# Substitutions at the interface of a nanobody with immunodominant antigen B

The binder, a nanobody, covers a surface of β-strands and adjoining loops on immunodominant antigen B from *Staphylococcus felis*, where nonpolar side chains lie among polar and charged ones. All structures and binding outcomes here are computed, and none has been tested by experiment.

Target sequence: MKKVSKIMLASSIVLSVSSTSTILTSQAYAQEFETPYYNYTGYTSYQSNFLLDEYFKNALASGNVNFNGIKVNQMYNHGNTNVKLYDQNFTHVHDKKASSVEFPVQSNTISLTQIKEIYGNDYNYQPPLTQEKREETQGLYGYKIGKGNIVFYVSNGYVQSVTIS

Starting binder sequence: QVQLVESGGGLVQAGGSLRLSCAASGFTGSFLPSYWYRQAPGKEREWVAAIFVSGGTIEYADSVKGRFTISRDNAKNTVYLQMNSLKPEDTAVYYCYVFFVEKYWGQGTQVTVSA

Here is the predicted structure of the unmutated complex.
Amino acid sequence: MKKVSKIMLASSIVLSVSSTSTILTSQAYAQEFETPYYNYTGYTSYQSNFLLDEYFKNALASGNVNFNGIKVNQMYNHGNTNVKLYDQNFTHVHDKKASSVEFPVQSNTISLTQIKEIYGNDYNYQPPLTQEKREETQGLYGYKIGKGNIVFYVSNGYVQSVTIS
Amino acid sequence: QVQLVESGGGLVQAGGSLRLSCAASGFTGSFLPSYWYRQAPGKEREWVAAIFVSGGTIEYADSVKGRFTISRDNAKNTVYLQMNSLKPEDTAVYYCYVFFVEKYWGQGTQVTVSA
């Protein structure tokens, strides 16, 4: 179901399942390879369940996430304008590309437990300074996911905001 | 690659002021949760102030509230610590710290407050 809209929006070279390393080096660009990508449209404070979607995580790992028409990847660091679009804050915006995005998440909808189920336990943790330090319920949780970086700000066991680069 | 460079330290008389700067380079994303720490001789490093991107929250250690102000210029990727009404007890090496996926520390800048 959700696969169809993601695939339609990316419309680039798509690899079906496999063996990208060998085919890419020997056959140039004639072979179709799946290029994971993800487009989100709208306010993230209304709905952020895409954060739990494996298709989103795969697109993040490939550096191919888009928010409201802006592609976000740390390599797009040559723009000099910061832009707010909907409830997302973009950094280094130029030509519909940005180096990072920061956005709110609807309170009490995405738990830290759910994040760990999707993104794993290999994160860097920064505890809150003035709150009780409970890694199970609060702090900053930073993940390297392939080419992408994502930090979850968590309070009372739930994600409050996210930064992606 | 990623570097944090503090500046603005020095010698000042009690009651004086200094402004510390932390210039960040090599970052590719939004200016991120940023912190000032300090370490006096023979003591453990202690937190001083923090500024967060999301929500704009600013927090201070009790020992500096009302005297120190943290701020940020996102266009320059620079975090500041304005230190007023300085006391000899504020003498320390001051460190900038940023968290984004990884932990980044500056080299430190010395602040010395004479009686």
């Amino acid at each position: 179901m959700k696969k169809v809209s993601k695939i339609m929006l990316a419309s680039s070279i798509v690899l079906s399942v496999s063996s990208t390393s060998t085919i890419l080096t020997s056959q140039a660009y004639a072979q179709e390879f799946e290029t994971p990508y993800y487009n989100y449209t709208g306010y993230t404070s209304y709905q952020s369940n895409f954060l739990l979607d494996e298709y989103f995580k795969n697109a993040l790992a490939s550096g191919n996430v888009n928010f409201n028409g802006i592609k976000v990847n740390q390599m797009y660091n040559h723009g000099n304008t910061n832009v707010k679009l909907y409830d997302q804050n973009f950094t280094h915006v130029h030509d519909k590309k940005a180096s990072s995005v920061e956005f709110p998440v609807q309170s009490n909808t995405i738990s830290l437990t759910q994040i760990k189920e999707i993104y794993g336990n290999d994160y860097n943790y920064q505890p809150p300074l003035t709150q009780e330090k409970r890694e199970e319920t609060q702090g900053l949780y930073g993940y390297k996911i392939g080419k992408g970086n994502i930090v979850f700000y968590v309070s009372n066991g739930y994600v409050q905001s996210v930064t992606i680069s | 690659q990623v570097q944090l460079v503090e500046s603005g330290g020095g010698l000042v008389q009690a009651g004086g002021s200094l402004r510390l700067s932390c210039a960040a380079s090599g970052f590719t994303g939004s200016f991120l949760p940023s912190y000032w720490y300090r370490q006096a001789p023979g003591k453990e490093r202690e937190w001083v102030a923090a500024i967060f991107v999301s929500g704009g929250t600013i927090e201070y250690a009790d020992s500096v509230k009302g005297r120190f102000t943290i701020s940020r210029d996102n266009a320059k990727n620079t975090v500041y610590l304005q230190m007023n009404s300085l006391k000899p007890e504020d003498t320390a090496v001051y460190y900038c710290y940023v968290f984004f996926v990884e932990k980044y520390w500056g080299q430190g800048t010395q602040v010395t407050v004479s009686a």

Residues are numbered sequentially along each chain, not by an antibody scheme. Each variant is built on and compared with the reference, the best design up to that point.

## 1. Pro33→Ala

Binder Pro33, in CDR1, rests against target Leu140. Following Pro33→Ala, the complex shows improved predicted binding.

Ala33 only grazes Leu140, but binder Leu32 and Phe52 gain contacts with target Val151 and Pro128, respectively, and binder Tyr35 hydrogen-bonds to target Gln126. Binder Val53 leaves target Glu102, and binder Val101 leaves target Gly142. Removing the proline ring may let neighboring residues settle more favorably. The substitution is carried forward.

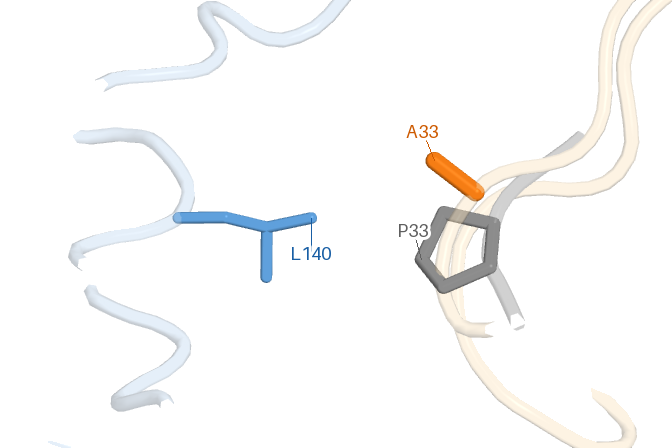
Pro33→Ala beside target Leu140, with the old side chain in gray, the new one in orange and the target in blue. The close-ups each come from a single predicted structure, whose polar contacts are dashed; only those that persist from model to model count as bonds in the text.

## 2. Ser54→Pro

Binder Ser54, in CDR2, hydrogen-bonds to target Glu102. Ser54→Pro is predicted to favor binding to the target.

Pro54 gives up that bond and lies against target Tyr153, which binder Val53 releases. Binder Thr28 gains hydrogen bonds with target Gln74 and His92, and binder Val101 regains target Gly142, while binder Phe100 loses target Asn149 and Val151. Proline plausibly helps by stiffening the loop and offering a nonpolar ring to the tyrosine. This variant becomes the reference.

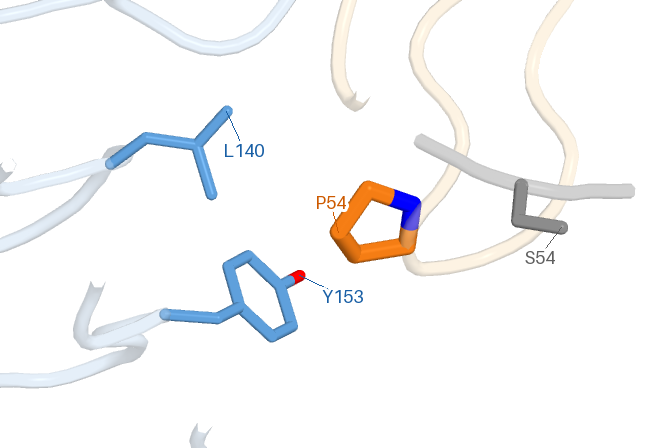
Ser54→Pro with target Leu140 and Tyr153, the previous binder superposed on the new pose.

## 3. Val101→Ile and Glu102→Asp

In CDR3, binder Val101 contacts target Gly142, Tyr143, Lys144, Asn149 and Val151, and its backbone hydrogen-bonds to Asn124. Binder Glu102 touches target Asn124 and forms a salt bridge with Lys144. In comparison to the reference, the binder carrying Val101→Ile and Glu102→Asp shows a loss of predicted affinity.

The hydrogen bond and salt bridge survive, but Ile101 loses Gly142 and Tyr143, and Asp102 no longer nestles against Asn124 and Lys144. Isoleucine may be too bulky or aspartate too short; the effects cannot be separated. Neither is kept.

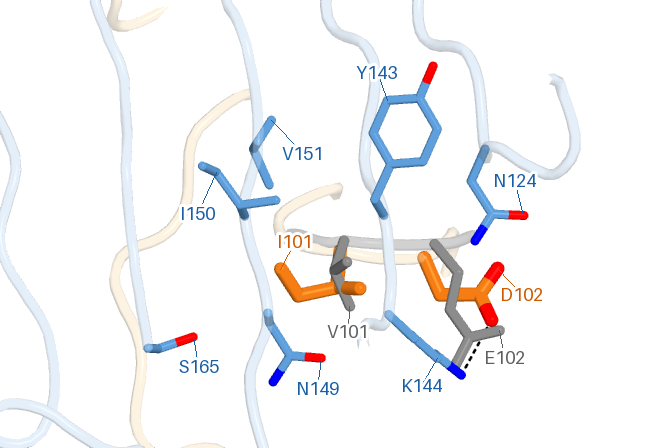
Val101→Ile and Glu102→Asp with nearby target residues, including Asn124, Tyr143, Lys144, Asn149 and Val151.

## 4. Thr57→Ser

Binder Thr57, in CDR2, touches target Leu129. Thr57→Ser, when placed in the reference, leaves modeled binding about where it was.

Serine still reaches Leu129, suggesting that the threonine methyl group adds little. Elsewhere, binder Thr28 loses its hydrogen bond to the backbone of target Gln74. The reference retains Thr57.

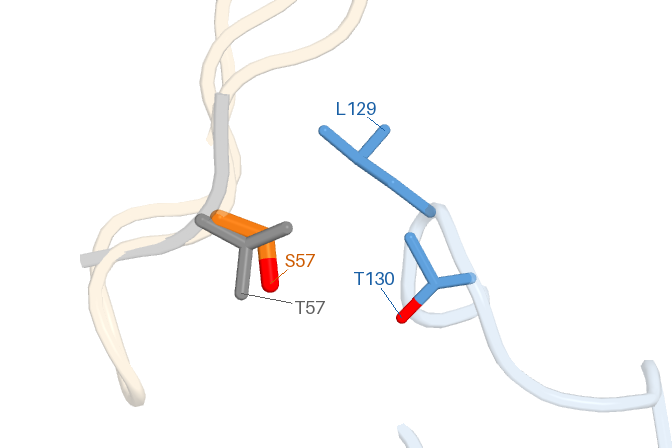
Thr57→Ser with target Leu129 and Thr130.

## 5. Leu32→Phe

Binder Leu32, in CDR1, sits against the target strand residues Val151 and Thr163. Given Leu32→Phe, predicted binding drops.

Phe32 keeps only Thr163. Hydrogen bonds disappear between the binder Thr28 backbone and target His92 and Ser99, and between binder Tyr35 and target Gln126. New contacts elsewhere, including binder Phe99 with target Tyr125, apparently do not compensate. The larger ring probably displaces CDR1, and Leu32 stays.

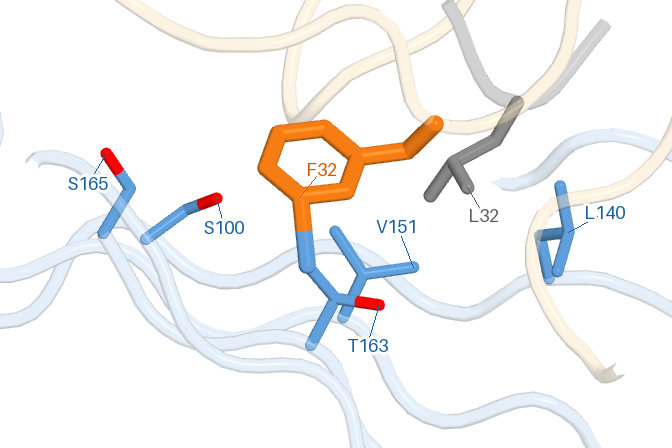
Leu32→Phe with target Ser100, Leu140, Val151, Thr163 and Ser165.

## 6. Thr28→Ser and Gly55→Asp

Binder Thr28, in CDR1, touches target Asn77 and hydrogen-bonds to the Gln74 backbone, while its own backbone bonds to target His92 and Ser99. Binder Gly55, in CDR2, has no persistent target contact. For the variant with Thr28→Ser and Gly55→Asp, the computed result is a gain in binding over the reference.

Ser28 preserves all of threonine's interactions, and Asp55 just brushes target Pro128 and Tyr153. These contacts do not explain the gain, and neither substitution can be credited alone. Both are carried forward.

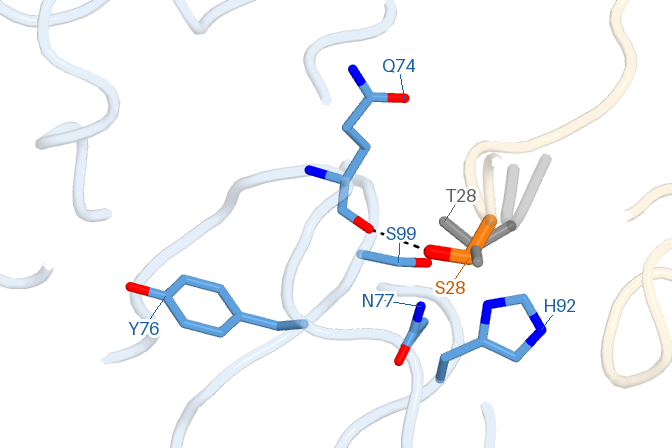
Thr28→Ser with target Gln74, Tyr76, Asn77, His92 and Ser99.

## 7. Pro54→Leu

Binder Pro54 lies against target Tyr153. Following Pro54→Leu, the complex shows impaired predicted binding.

Leucine also meets Tyr153, so a nonpolar contact there seems insufficient by itself. Proline's advantage over both serine and leucine may come from its compact shape or its restraint on the backbone. Pro54 is retained.

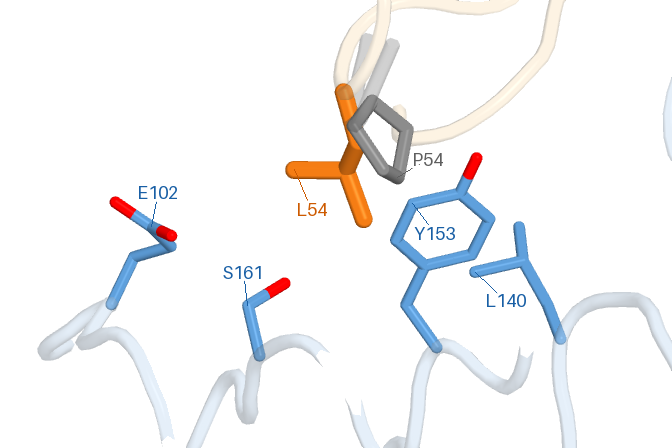
Pro54→Leu with target Glu102, Leu140, Tyr153 and Ser161.

## 8. Phe99→Tyr

Binder Phe99, in CDR3, lies among target Asn124, Gln126 and Leu140. Phe99→Tyr has an essentially neutral influence on predicted binding.

Tyrosine keeps these contacts and adds hydrogen bonds to the backbone of target Asn124 and Gly142. The new bonds may only repay the cost of removing water from the hydroxyl group. The reference keeps Phe99.

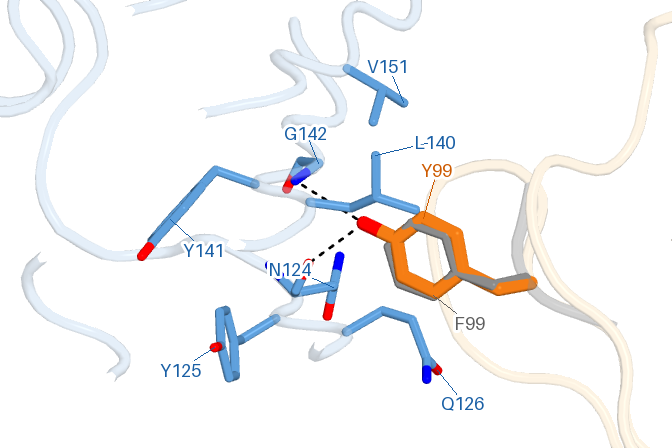
Phe99→Tyr with nearby target residues, including Asn124, Gln126, Leu140 and Gly142.

## 9. Phe52→Leu and Phe99→His

Binder Phe52, in CDR2, spans target Pro127, Pro128, Leu129, Leu140 and Tyr153, while binder Phe99 meets target Asn124, Gln126 and Leu140. In comparison to the reference, the binder carrying Phe52→Leu and Phe99→His shows a large loss of predicted affinity.

The binder cannot be placed reliably on the target, so its new contacts are unknown. Shrinking one aromatic side chain and making the other more polar may undermine the nonpolar center of the interface, although the share of each is unresolved. Both substitutions are discarded.

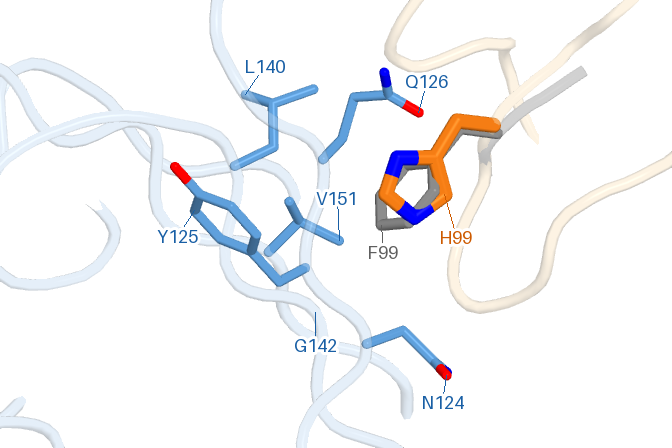
Phe99→His with target Asn124, Tyr125, Gln126, Leu140, Gly142 and Val151.

## 10. Tyr97→Phe

Binder Tyr97, in CDR3, leans on target Gln126 and hydrogen-bonds to it. Tyr97→Phe, when placed in the reference, leaves computed binding roughly unchanged.

The ring still meets Gln126, but the hydrogen bond is gone, as is the contact of binder Ala33 with that residue. The hydroxyl therefore appears dispensable. Tyr97 remains in the reference.

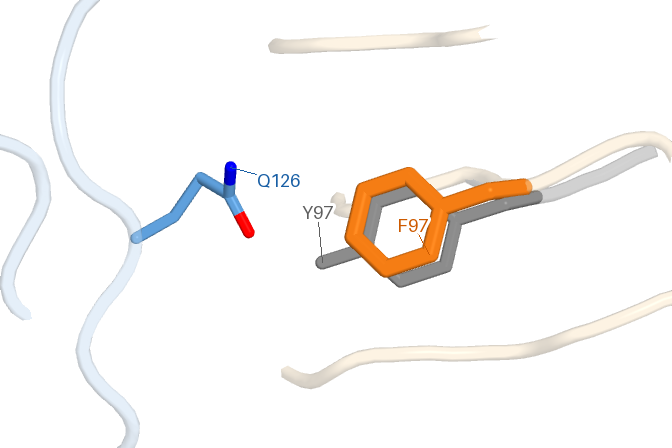
Tyr97→Phe with target Gln126.

## 11. Ser30→Arg

Binder Ser30, in CDR1, hydrogen-bonds to target Thr91 and Ser100. Given Ser30→Arg, predicted binding stays about level.

Arginine loses the bond to Ser100 but keeps the one to Thr91 and also lies along that residue, perhaps an even exchange. The substitution is not adopted.

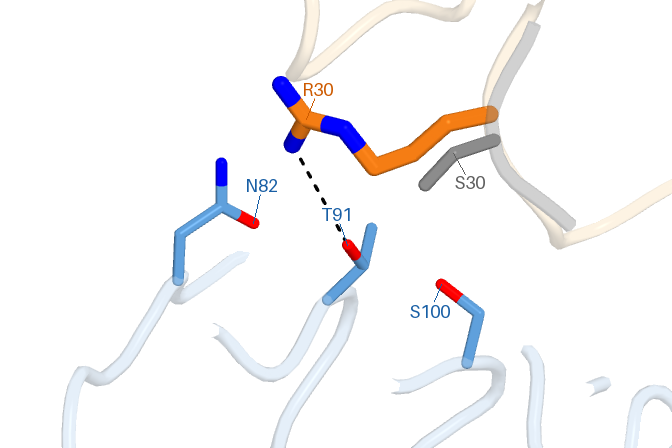
Ser30→Arg with target Asn82, Thr91 and Ser100.

## 12. Pro54→Leu and Glu59→Gln

In CDR2, binder Pro54 contacts target Tyr153, and binder Glu59 contacts target Leu129 and Thr130. For the variant with Pro54→Leu and Glu59→Gln, the computed result is a loss of binding relative to the reference.

Leu54 touches target Glu102 as well as Tyr153, and Gln59 keeps only Leu129. Because Pro54→Leu is unfavorable alone in variant 7, it may account for this loss, leaving the effect of Glu59→Gln uncertain. Neither is kept.

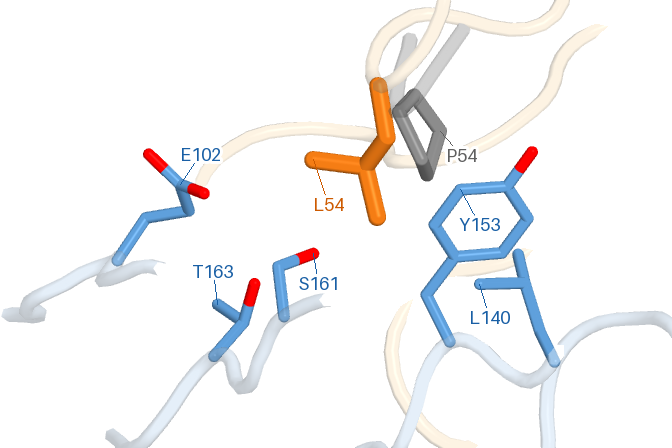
Pro54→Leu with target Glu102, Leu140, Tyr153, Ser161 and Thr163.

## 13. Ser30→His and Lys103→Ala

Binder Ser30 bonds to target Thr91 and Ser100, whereas binder Lys103, in CDR3, only skims target Tyr125. Following Ser30→His and Lys103→Ala, the complex shows essentially unchanged predicted binding.

His30 rests on Thr91 and hydrogen-bonds to it, Ala103 makes no lasting contact, and binder Ser28 fits more closely against target Gln74. Both positions seem tolerant, though opposing effects could cancel. The reference is unchanged.

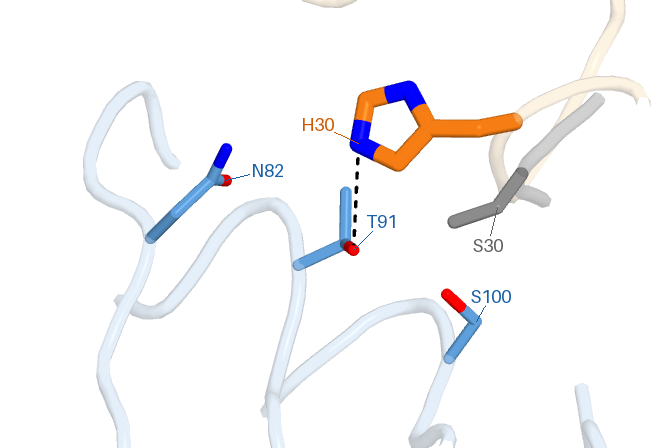
Ser30→His with target Asn82, Thr91 and Ser100.

## 14. Ser30→Arg and Phe99→Leu

Binder Ser30 engages target Thr91 and Ser100, and binder Phe99 engages target Asn124, Gln126 and Leu140. Together, Ser30→Arg and Phe99→Leu are predicted to strongly disfavor binding.

Arg30 bonds only to Thr91. Leu99 keeps Gln126 and Leu140 but loses Asn124, as does binder Glu102, and binder Tyr35 replaces Ala33 against target Gln126. Since Ser30→Arg alone is neutral, Phe99→Leu is the likely cause: leucine may not fill a space suited to a flat ring. Both substitutions are discarded.

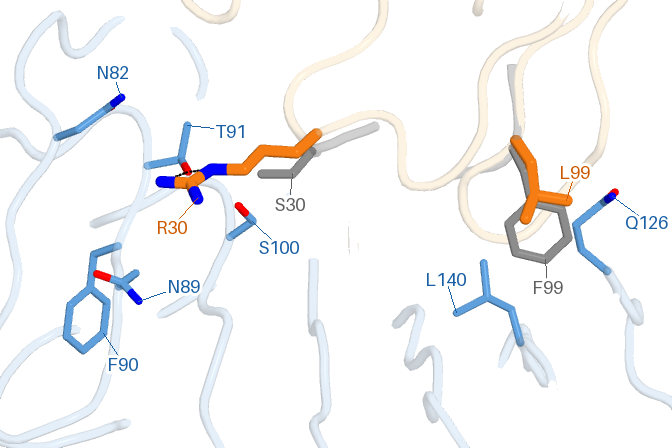
Ser30→Arg and Phe99→Leu with nearby target residues, including Thr91, Ser100, Gln126 and Leu140.

## 15. Ser30→Asn

Binder Ser30 has target Thr91 and Ser100 as its hydrogen-bond partners. In comparison to the reference, the binder carrying Ser30→Asn shows no appreciable change in predicted affinity.

Asparagine forms neither bond and scarcely reaches Thr91. These bonds thus seem to contribute little, perhaps because water can replace them. Ser30 is retained.

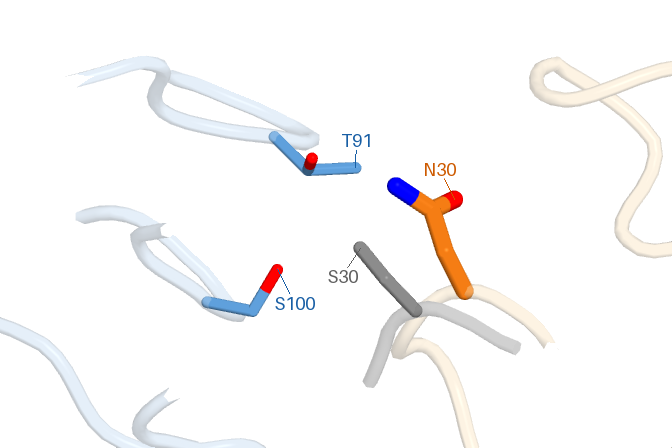
Ser30→Asn with target Thr91 and Ser100.

## The resulting design and the target's preferences

The best design is variant 6, which carries Thr28→Ser, Pro33→Ala, Ser54→Pro and Gly55→Asp. Its predicted binding is far better than that of the starting binder, and its interface is modeled with confidence.

Final binder sequence: QVQLVESGGGLVQAGGSLRLSCAASGFSGSFLASYWYRQAPGKEREWVAAIFVPDGTIEYADSVKGRFTISRDNAKNTVYLQMNSLKPEDTAVYYCYVFFVEKYWGQGTQVTVSA

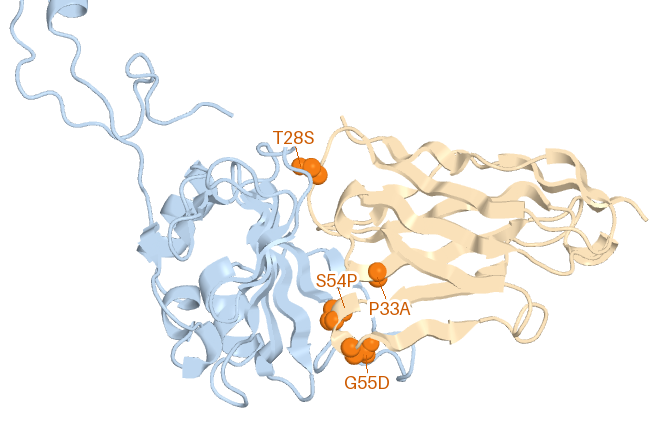
The final complex, with the target in pale blue, the binder in pale orange and the side chains that differ from the start as orange spheres.

The predictions favor a nonpolar center around target Leu140, formed by binder Leu32, Phe52 and Phe99. Position 99 suits a six-membered aromatic ring, either phenylalanine or tyrosine. Phe52 has broad contacts across the target's Pro127–Leu129 loop, although it is never changed alone. Around this center, the models prefer leucine to phenylalanine at binder position 32, alanine to proline at 33, and proline to serine or leucine at 54, facing target Tyr153.

Farther out, binder Ser28 holds a hydrogen-bond network and is favored as a pair with Asp55. Binder Val101 and Glu102 together fit the surface around target Asn124 and Lys144. Binder position 30 accepts varied polar side chains, and positions 57, 97 and probably 103 tolerate the smaller residues tried.

The predictions argue against added bulk at 32, replacing Pro54, pairing Ile101 with Asp102, and especially leucine at 99 or replacing Phe52 and Phe99 together with smaller residues. Overall, they favor close shape matching and preserved aromatic contacts over additional side-chain hydrogen bonds.